# Nanobody substitutions against a MerR family regulator

The target is a bacterial transcriptional regulator of the MerR family, possibly represented here by a single domain. The site is a mostly helical surface with a few loop residues, mixing hydrophobic, polar and charged side chains.

Target sequence: MDGGAVTKTASEKLYYKIGEIAETLNINTSVLRFWETQFDVLSPSKTRTGHRLYSQYDFEQIKEIYRLLYVQKLTIAGARSRISLKKRDKNRAEADPAELLQGLCHELKELRKLL

Starting nanobody (VHH) sequence: QVQLVESGGGLVQPGGSLRLSCAASGSSISKRRIGWYRQAPGKQRELVAHIFPAGVEIYADSVKGRFTISRDNAKNTVYLQMNSLKPEDTAVYYCNEIPPRLFDPGEPFDDHARSWGQGTQVTVSS

Structure prediction before any mutation:
């Protein structure tokens, strides 16, 4: 019951291990390792012992890669191109100084609440 | 073998809502990956939403934010809540199990090898 009782809720986790993501998406871990070689946005950090740790951001990118490849049926090249377009749109929003300052201010206020 | 039966379709006006049901029998859906597909006249069948055993939901761009897939294991049923319906959503909607190996890299997707139910017609018309 212990390991099997760790259910995924709608709530996010601080990090995910490769096996947790693979089980959640019902794919082999080899698929995730392959995607790391194919998609620059997927760059998980590693522990001292070399185990991959996927952040919530990494998990969202993996879900998007999954969606582009298997739901939208894009090629890997097509999915890379689609992700590039989203990054370019984000960079244009970040180039707006008012939005950058607003976002930073919001993040600092949220941090103050935790302290 | 699991048998899946779609229901809940109908005629609605643009902006309206419908909830589709995919009732399963013969086997439990709790550990299965179930998808909702749709096929408009003259078009290929497309996957619009699916749900994994762990509850992760994946949506096509065309329905994201408007459709919600869910599963009730006690009723052995998968639902598709469709909100803010548009004329472009007019189609016959089908549910089907998605075998894991169809989504591994290098595995071909073959809709022709799967059996499909009769589906349920959704018509969005003003």
């Amino acid at each position: 019951m212990d390991g099997g009782a760790v259910t995924k809720t709608a709530s996010e986790k601080l990090y995910y291990k490769i096996g947790e993501i693979a089980e959640t998406l019902n794919i082999n871990t080899s698929v995730l390792r392959f995607w790391e070689t194919q998609f620059d946005v997927l760059s998980p950090s590693k522990t001292r012992t070399g185990h991959r740790l996927y952040s919530q951001y990494d998990f969202e990118q993996i879900k998007e890669i999954y969606r582009l490849l298997y739901v939208q049926k894009l090629t890997i090249a097509g999915a890379r191109s689609r992700i590039s377009l989203k990054k370019r749109d984000k960079n244009r929003a970040e180039a707006d100084p008012a939005e950058l300052l607003q976002g930073l201010c919001h993040e600092l206020k949220e941090l103050r609440k935790l302290l | 073998q699991v048998q899946l039966v779609e229901s809940g379709g109908g005629l609605v006006q643009p902006g309206g809502s419908l909830r589709l049901s995919c009732a399963a029998s013969g086997s439990s859906i709790s550990k299965r990956r179930i998808g909702w597909y749709r096929q408009a006249p003259g078009k290929q069948r497309e996957l619009v939403a699916h749900i994994f055993p762990a509850g992760v939901e994946i949506y096509a761009d065309s329905v994201k934010g408007r459709f919600t897939i869910s599963r009730d294991n006690a009723k052995n049923t998968v639902y598709l809540q469709m909100n803010s319906l548009k004329p472009e959503d007019t189609a016959v909607y089908y549910c089907n199990e998605i075998p894991p190996r169809l989504f591994d890299p290098g595995e071909p997707f073959d809709d022709h090898a799967r059996s499909w139910g009769q589906g349920t017609q959704v018509t969005v018309s003003s």

All structures and binding effects described here are computed, not measured. Residues are numbered sequentially along each chain, without an antibody numbering scheme. Each variant is made from, and compared with, the best design so far, called the baseline.

## 1. F103G and D104G

In the binder's CDR3, Phe103 rests against target Tyr70, while Asp104 grazes target Asn28, Val31 and Tyr70. Replacing both with glycine leaves predicted affinity about the same, and the baseline is kept. The pose shifts, with Gly103 just reaching target Asn28 and Gly104 target Val31. Neither original side chain appears essential, although the shift may compensate for their loss.

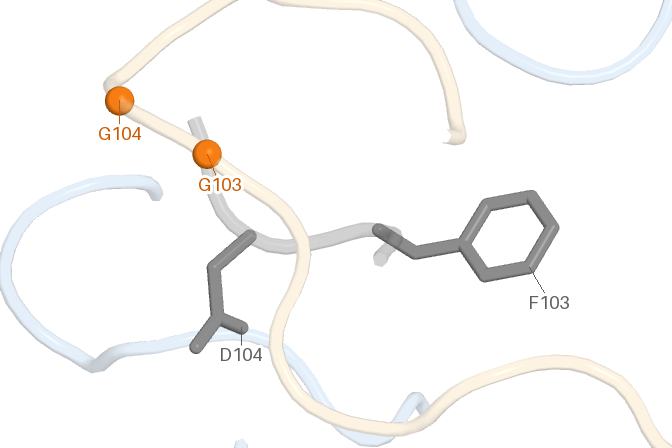
F103G and D104G, with the old binder laid onto the new pose and no target residue near enough to draw; close-ups show old side chains in gray, new ones in orange and target residues in blue. In every panel, a dashed line is a polar contact in that particular model; the text follows the consensus of the predictions, so the two can differ.

## 2. F52L

Binder Phe52, in CDR2, lies against target Leu25 and Tyr66. Leucine here is expected to reduce affinity. The variant cannot be placed reliably, so its contacts are unknown. Leucine is still hydrophobic, which suggests that the flat aromatic ring matters.

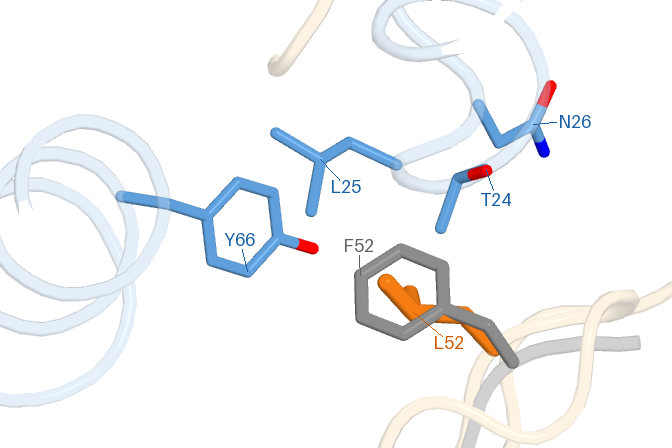
F52L with target Thr24, Leu25, Asn26 and Tyr66.

## 3. F52V

Valine replaces the same binder ring beside target Leu25 and Tyr66. A reduction in affinity is expected, and no dependable pose emerges. Short and branched near the backbone, valine probably cannot cover the surface that phenylalanine does.

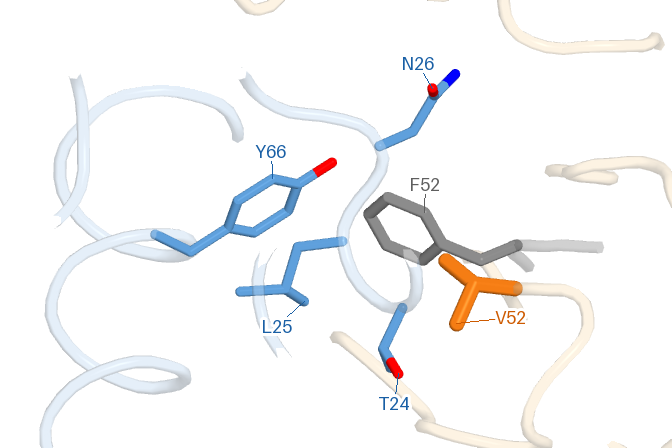
F52V with target Thr24, Leu25, Asn26 and Tyr66.

## 4. Y59W

Binder Tyr59, in CDR2, makes only glancing contact with target Arg67 and Val71. Enlarging it to tryptophan is expected to reduce affinity. The binding geometry is uncertain, and the tyrosine's faint contacts do not explain the loss.

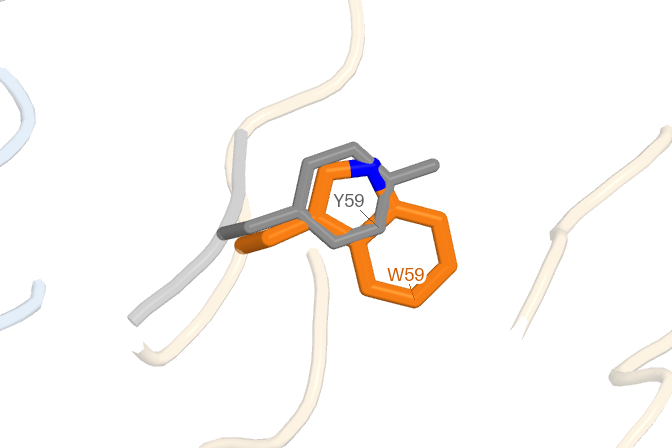
Y59W, with no target residue close enough to draw.

## 5. L102I

Leu102, in the binder's CDR3, has no consistent contact with the target. Its isomer isoleucine is expected to enhance affinity, and L102I enters the baseline.

Ile102 also lacks a steady partner. Elsewhere, binder Val56 now meets target Lys63, and binder Lys64 approaches the like-charged target Lys86, which is unlikely to help. The benefit may be indirect, with branching nearer the backbone altering the loop's preferred shape.

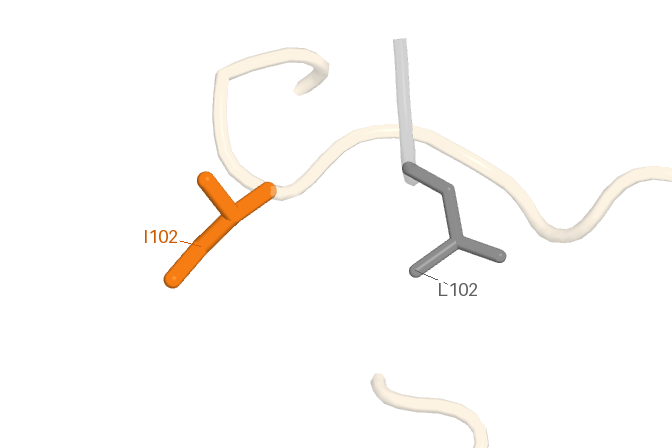
L102I, with the old binder laid onto the new pose and no target residue near enough to draw.

## 6. Y59R

In the new baseline, binder Tyr59 hydrogen-bonds through its backbone to target Arg67. The arginine variant is expected to have reduced affinity and has no reliable pose. A backbone bond needs no particular side chain, so the cause may be loss of the tyrosine's support for CDR2, perhaps compounded by positive charge near Arg67.

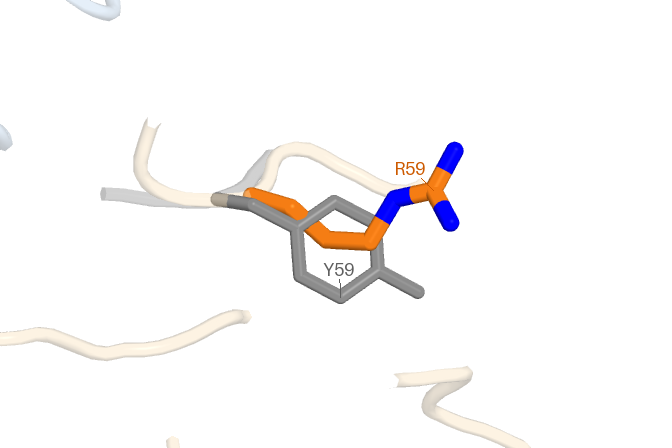
Y59R, with no target residue within drawing range.

## 7. F52V

F52V is now made alongside Ile102, in a baseline where binder Phe52 contacts target Thr24, Leu25 and Tyr66. Again it is expected to reduce affinity, and the binder's placement is unresolved. The CDR3 change apparently does not relieve the need for the ring.

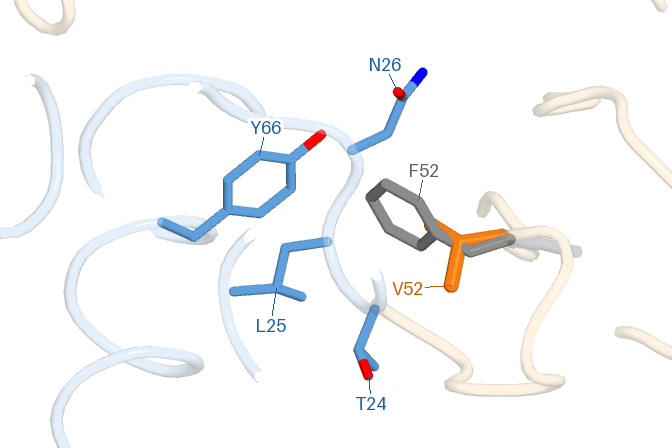
F52V with target Thr24, Leu25, Asn26 and Tyr66.

## 8. F52Y

Tyrosine adds a hydroxyl to binder Phe52, whose ring sits against target Thr24, Leu25 and Tyr66. This is expected to reduce affinity sharply. No trustworthy pose shows why, but the hydroxyl may crowd the patch or be buried without a hydrogen-bond partner. An aromatic ring alone seems insufficient.

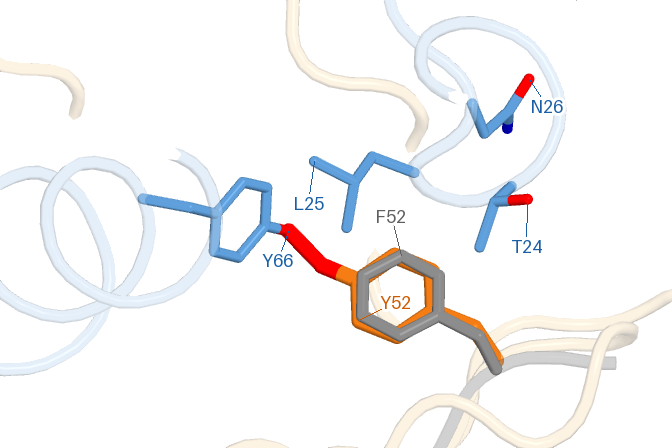
F52Y with target Thr24, Leu25, Asn26 and Tyr66.

## 9. I58P and D104H

Binder Ile58, in CDR2, leans on target Tyr66 and Arg67, whereas binder Asp104 has no stable contact in this baseline. Proline and histidine together are expected to reduce affinity. The new contacts cannot be assigned. Proline removes a backbone NH and could distort the strand, but its effect is not separated from that of histidine.

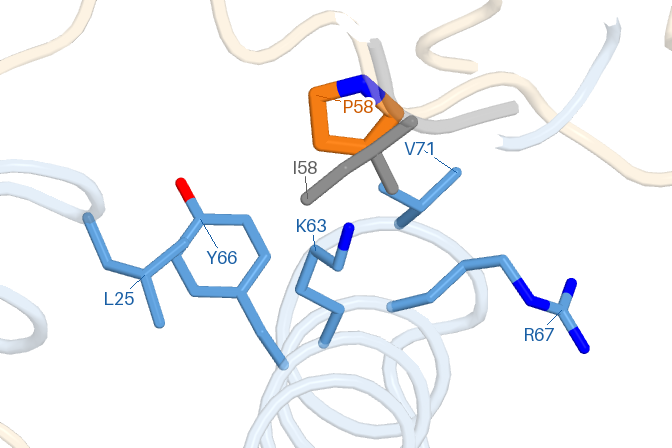
I58P with target Leu25, Lys63, Tyr66, Arg67 and Val71.

## 10. I58T

Threonine alone replaces binder Ile58 next to target Tyr66 and Arg67. A large reduction in affinity is expected, with no well-defined pose. Threonine keeps isoleucine's branching but is smaller and polar, so this position probably needs hydrophobic bulk against the tyrosine ring and the arginine's aliphatic stem.

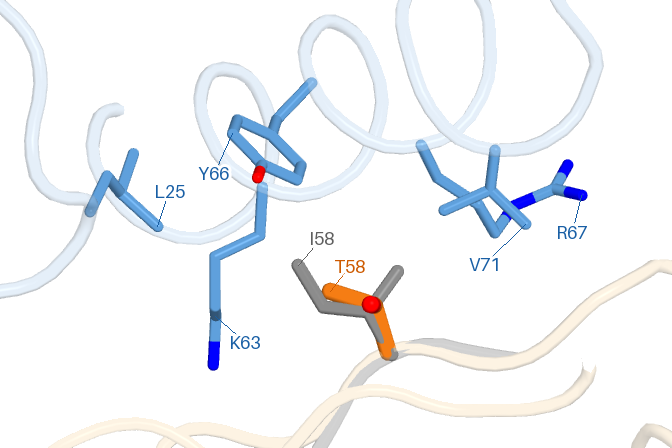
I58T with target Leu25, Lys63, Tyr66, Arg67 and Val71.

## 11. Y59F and R101E

Y59F removes the hydroxyl from binder Tyr59, whose backbone bonds to target Arg67. R101E reverses the charge of binder Arg101, a CDR3 residue resting on target Ile27. The pair is expected to reduce affinity greatly, and the complex cannot be modelled with confidence. Glutamate might be repelled by target Glu23, although either substitution could contribute.

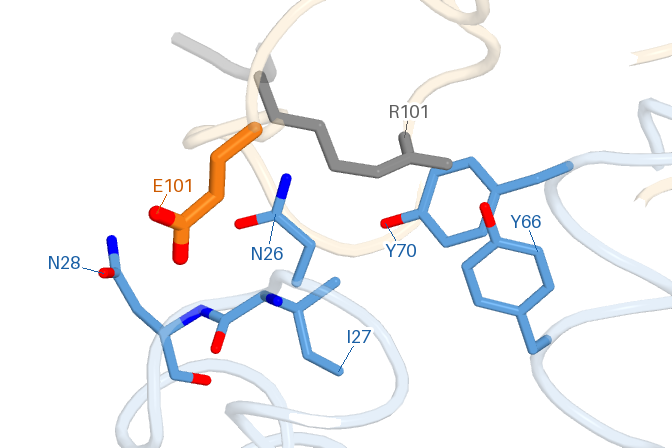
R101E with target Asn26, Ile27, Asn28, Tyr66 and Tyr70.

## 12. Y59W

Tryptophan replaces binder Tyr59 again, now in a baseline with the backbone bond to target Arg67. As before, it is expected to reduce affinity and leaves the pose uncertain. The larger ring may fit poorly within the nanobody itself.

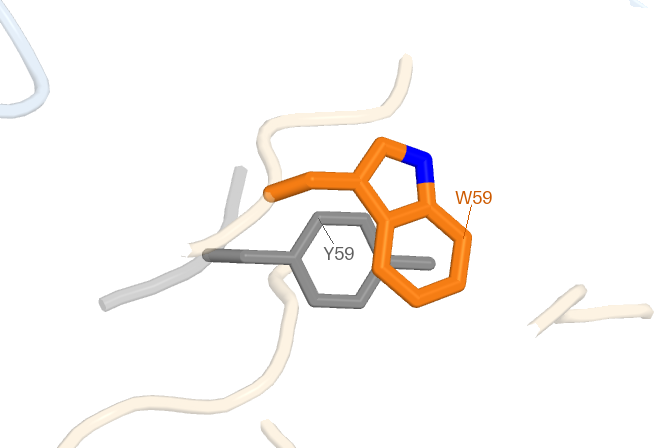
Y59W, with no target residue near enough to show.

## 13. F52I and D104Y

This variant puts isoleucine at binder Phe52, which contacts target Thr24, Leu25 and Tyr66, and tyrosine at binder Asp104, which has no steady partner. Reduced affinity is expected, and no reliable arrangement is found. Losing Phe52 is a plausible cause given the single substitutions there, but D104Y is not tested alone.

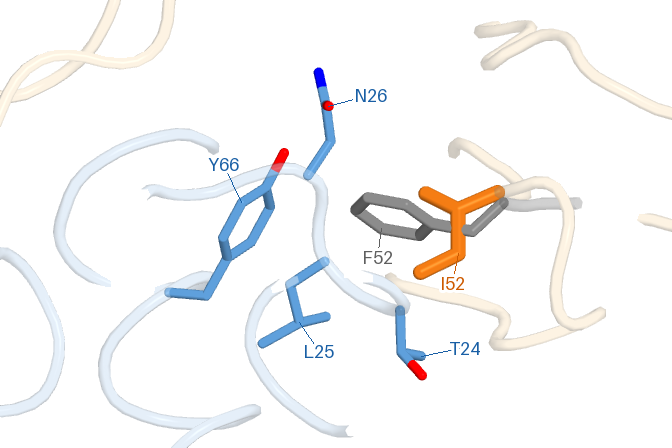
F52I, with the variant laid onto the earlier design's pose, beside target Thr24, Leu25, Asn26 and Tyr66.

## 14. I58V and R101Q

Valine shortens binder Ile58, which contacts target Tyr66 and Arg67, and glutamine neutralizes binder Arg101, which contacts target Ile27. Together they are expected to reduce affinity substantially. The resulting contacts are unknown. Less hydrophobic bulk at 58, loss of positive charge at 101, or both could be responsible.

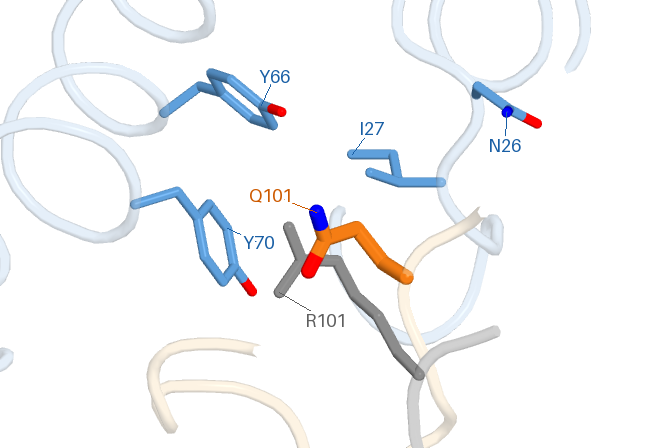
R101Q with target Asn26, Ile27, Tyr66 and Tyr70.

## 15. F103L

Binder Phe103 only brushes target Asn28 and Val31 in this baseline. Leucine is expected to leave affinity essentially unchanged and is not carried forward.

Leu103 skims the same residues and target Ser30. Binder Val56 loses contact with target Lys63, and binder Asp61 loses a hydrogen bond to target Gln72, while binder Lys64 is no longer near target Lys86. These changes may offset one another, and the ring at 103 again appears dispensable.

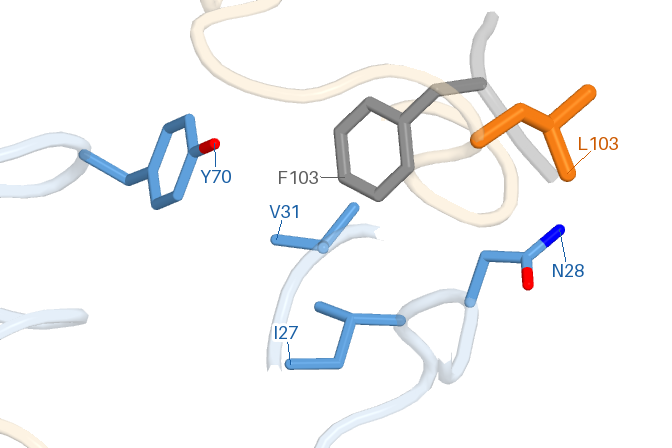
F103L with target Ile27, Asn28, Val31 and Tyr70.

## 16. P100G and D104S

In the binder's CDR3, Pro100 lightly touches target Asn26, and Asp104 has no persistent contact. Glycine and serine at these positions are expected to enhance affinity, so both join L102I in the baseline.

Gly100 still only grazes Asn26, and Ser104 makes faint contact with target Val31 and Tyr70. These contacts explain little. Releasing proline's backbone constraint or removing aspartate's charge may let the loop settle better, but neither substitution is isolated.

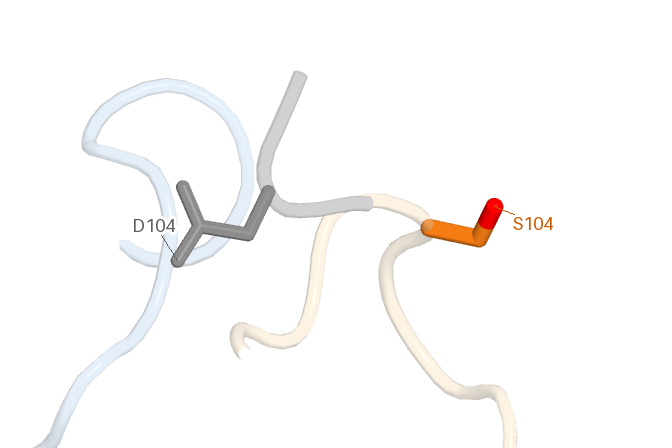
D104S, with the old binder laid onto the new pose and no target residue close enough to draw.

## 17. I58L and R101K

Binder Ile58 lies against target Tyr66 and Arg67. Binder Arg101 now forms a salt bridge with target Glu23, contacts Asn26 and Ile27, and hydrogen-bonds to Asn26 and the Ile27 backbone. With leucine and lysine in their places, enhanced affinity is expected, and the variant becomes the baseline.

Leu58 keeps the same partners. Lys101 stays against Asn26 and Ile27 without the salt bridge or hydrogen bonds, and binder Ile102 gains contact with target Tyr66. The pair preserves hydrophobic bulk and positive charge, and better packing may outweigh the lost polar bonds. The share of each substitution is unknown.

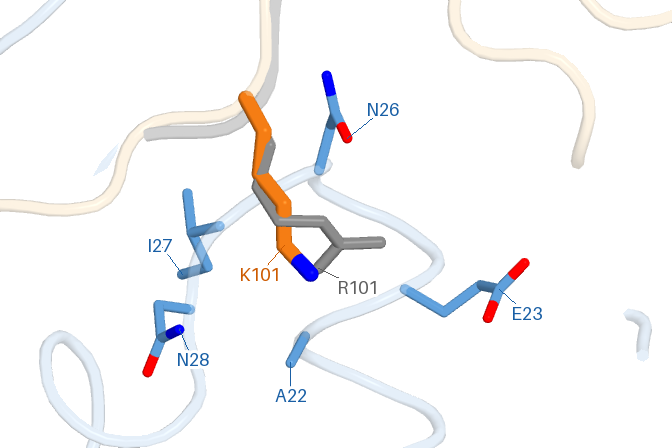
R101K with target Ala22, Glu23, Asn26, Ile27 and Asn28.

## 18. Y59F and G100I

Phenylalanine replaces binder Tyr59, backbone-bonded to target Arg67, and isoleucine replaces binder Gly100, which just reaches target Asn26. The combination is expected to reduce affinity and is not retained.

Both contacts persist, and binder Arg33 gains a hydrogen bond to target Tyr66, so the contacts do not account for the decline. The missing hydroxyl or a more restricted CDR3 backbone could be responsible.

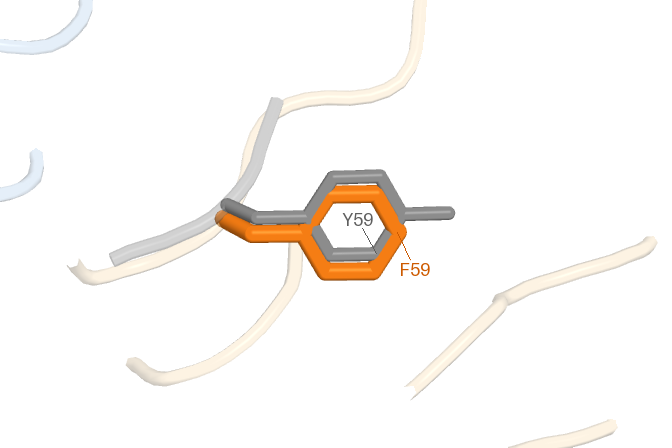
Y59F, with no target residue close enough to show.

## Final design

The best design is variant 17, carrying I58L, P100G, R101K, L102I and D104S. Its affinity is expected to be greatly enhanced over the starting nanobody, and its interface is predicted with moderate confidence.

Final sequence: QVQLVESGGGLVQPGGSLRLSCAASGSSISKRRIGWYRQAPGKQRELVAHIFPAGVELYADSVKGRFTISRDNAKNTVYLQMNSLKPEDTAVYYCNEIPGKIFSPGEPFDDHARSWGQGTQVTVSS

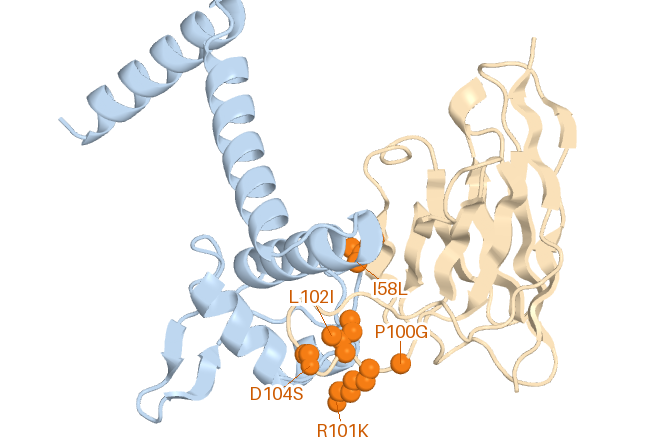
The whole final complex, with the target in pale blue, the binder in pale orange and side chains that differ from the start as orange spheres.

## What the predictions favor

The modelled interface centers on target Tyr66, which is contacted by binder His50, Phe52, Leu58 and Ile102. At binder position 52, which also meets target Leu25, the predictions favor phenylalanine over both aliphatic residues and tyrosine. At 58 they favor a hydrophobic side chain the size of leucine or isoleucine. At 59 they favor tyrosine, even though its bond to target Arg67 uses the backbone.

In the framework, binder Asp61 forms salt bridges with target Arg67 and Arg82, and binder Leu47 covers target Val71. An acidic and a hydrophobic residue, respectively, suit these partners, though neither position is varied.

CDR3 spans the target's Asn26 to Asn28 loop and Tyr70. Binder Ile102 makes backbone-to-backbone hydrogen bonds with that loop, while the backbones of binder Gly106 and Glu107 bond to Tyr70. The predictions favor isoleucine at 102 and, on evidence from paired substitutions only, a positive residue at 101 and glycine at 100 with serine at 104. Position 103 appears tolerant.

The predictions argue against replacing binder Phe52 or Tyr59 and against a small, polar residue at 58. Less directly, they also disfavor proline or valine at 58 and a neutral or acidic residue at 101.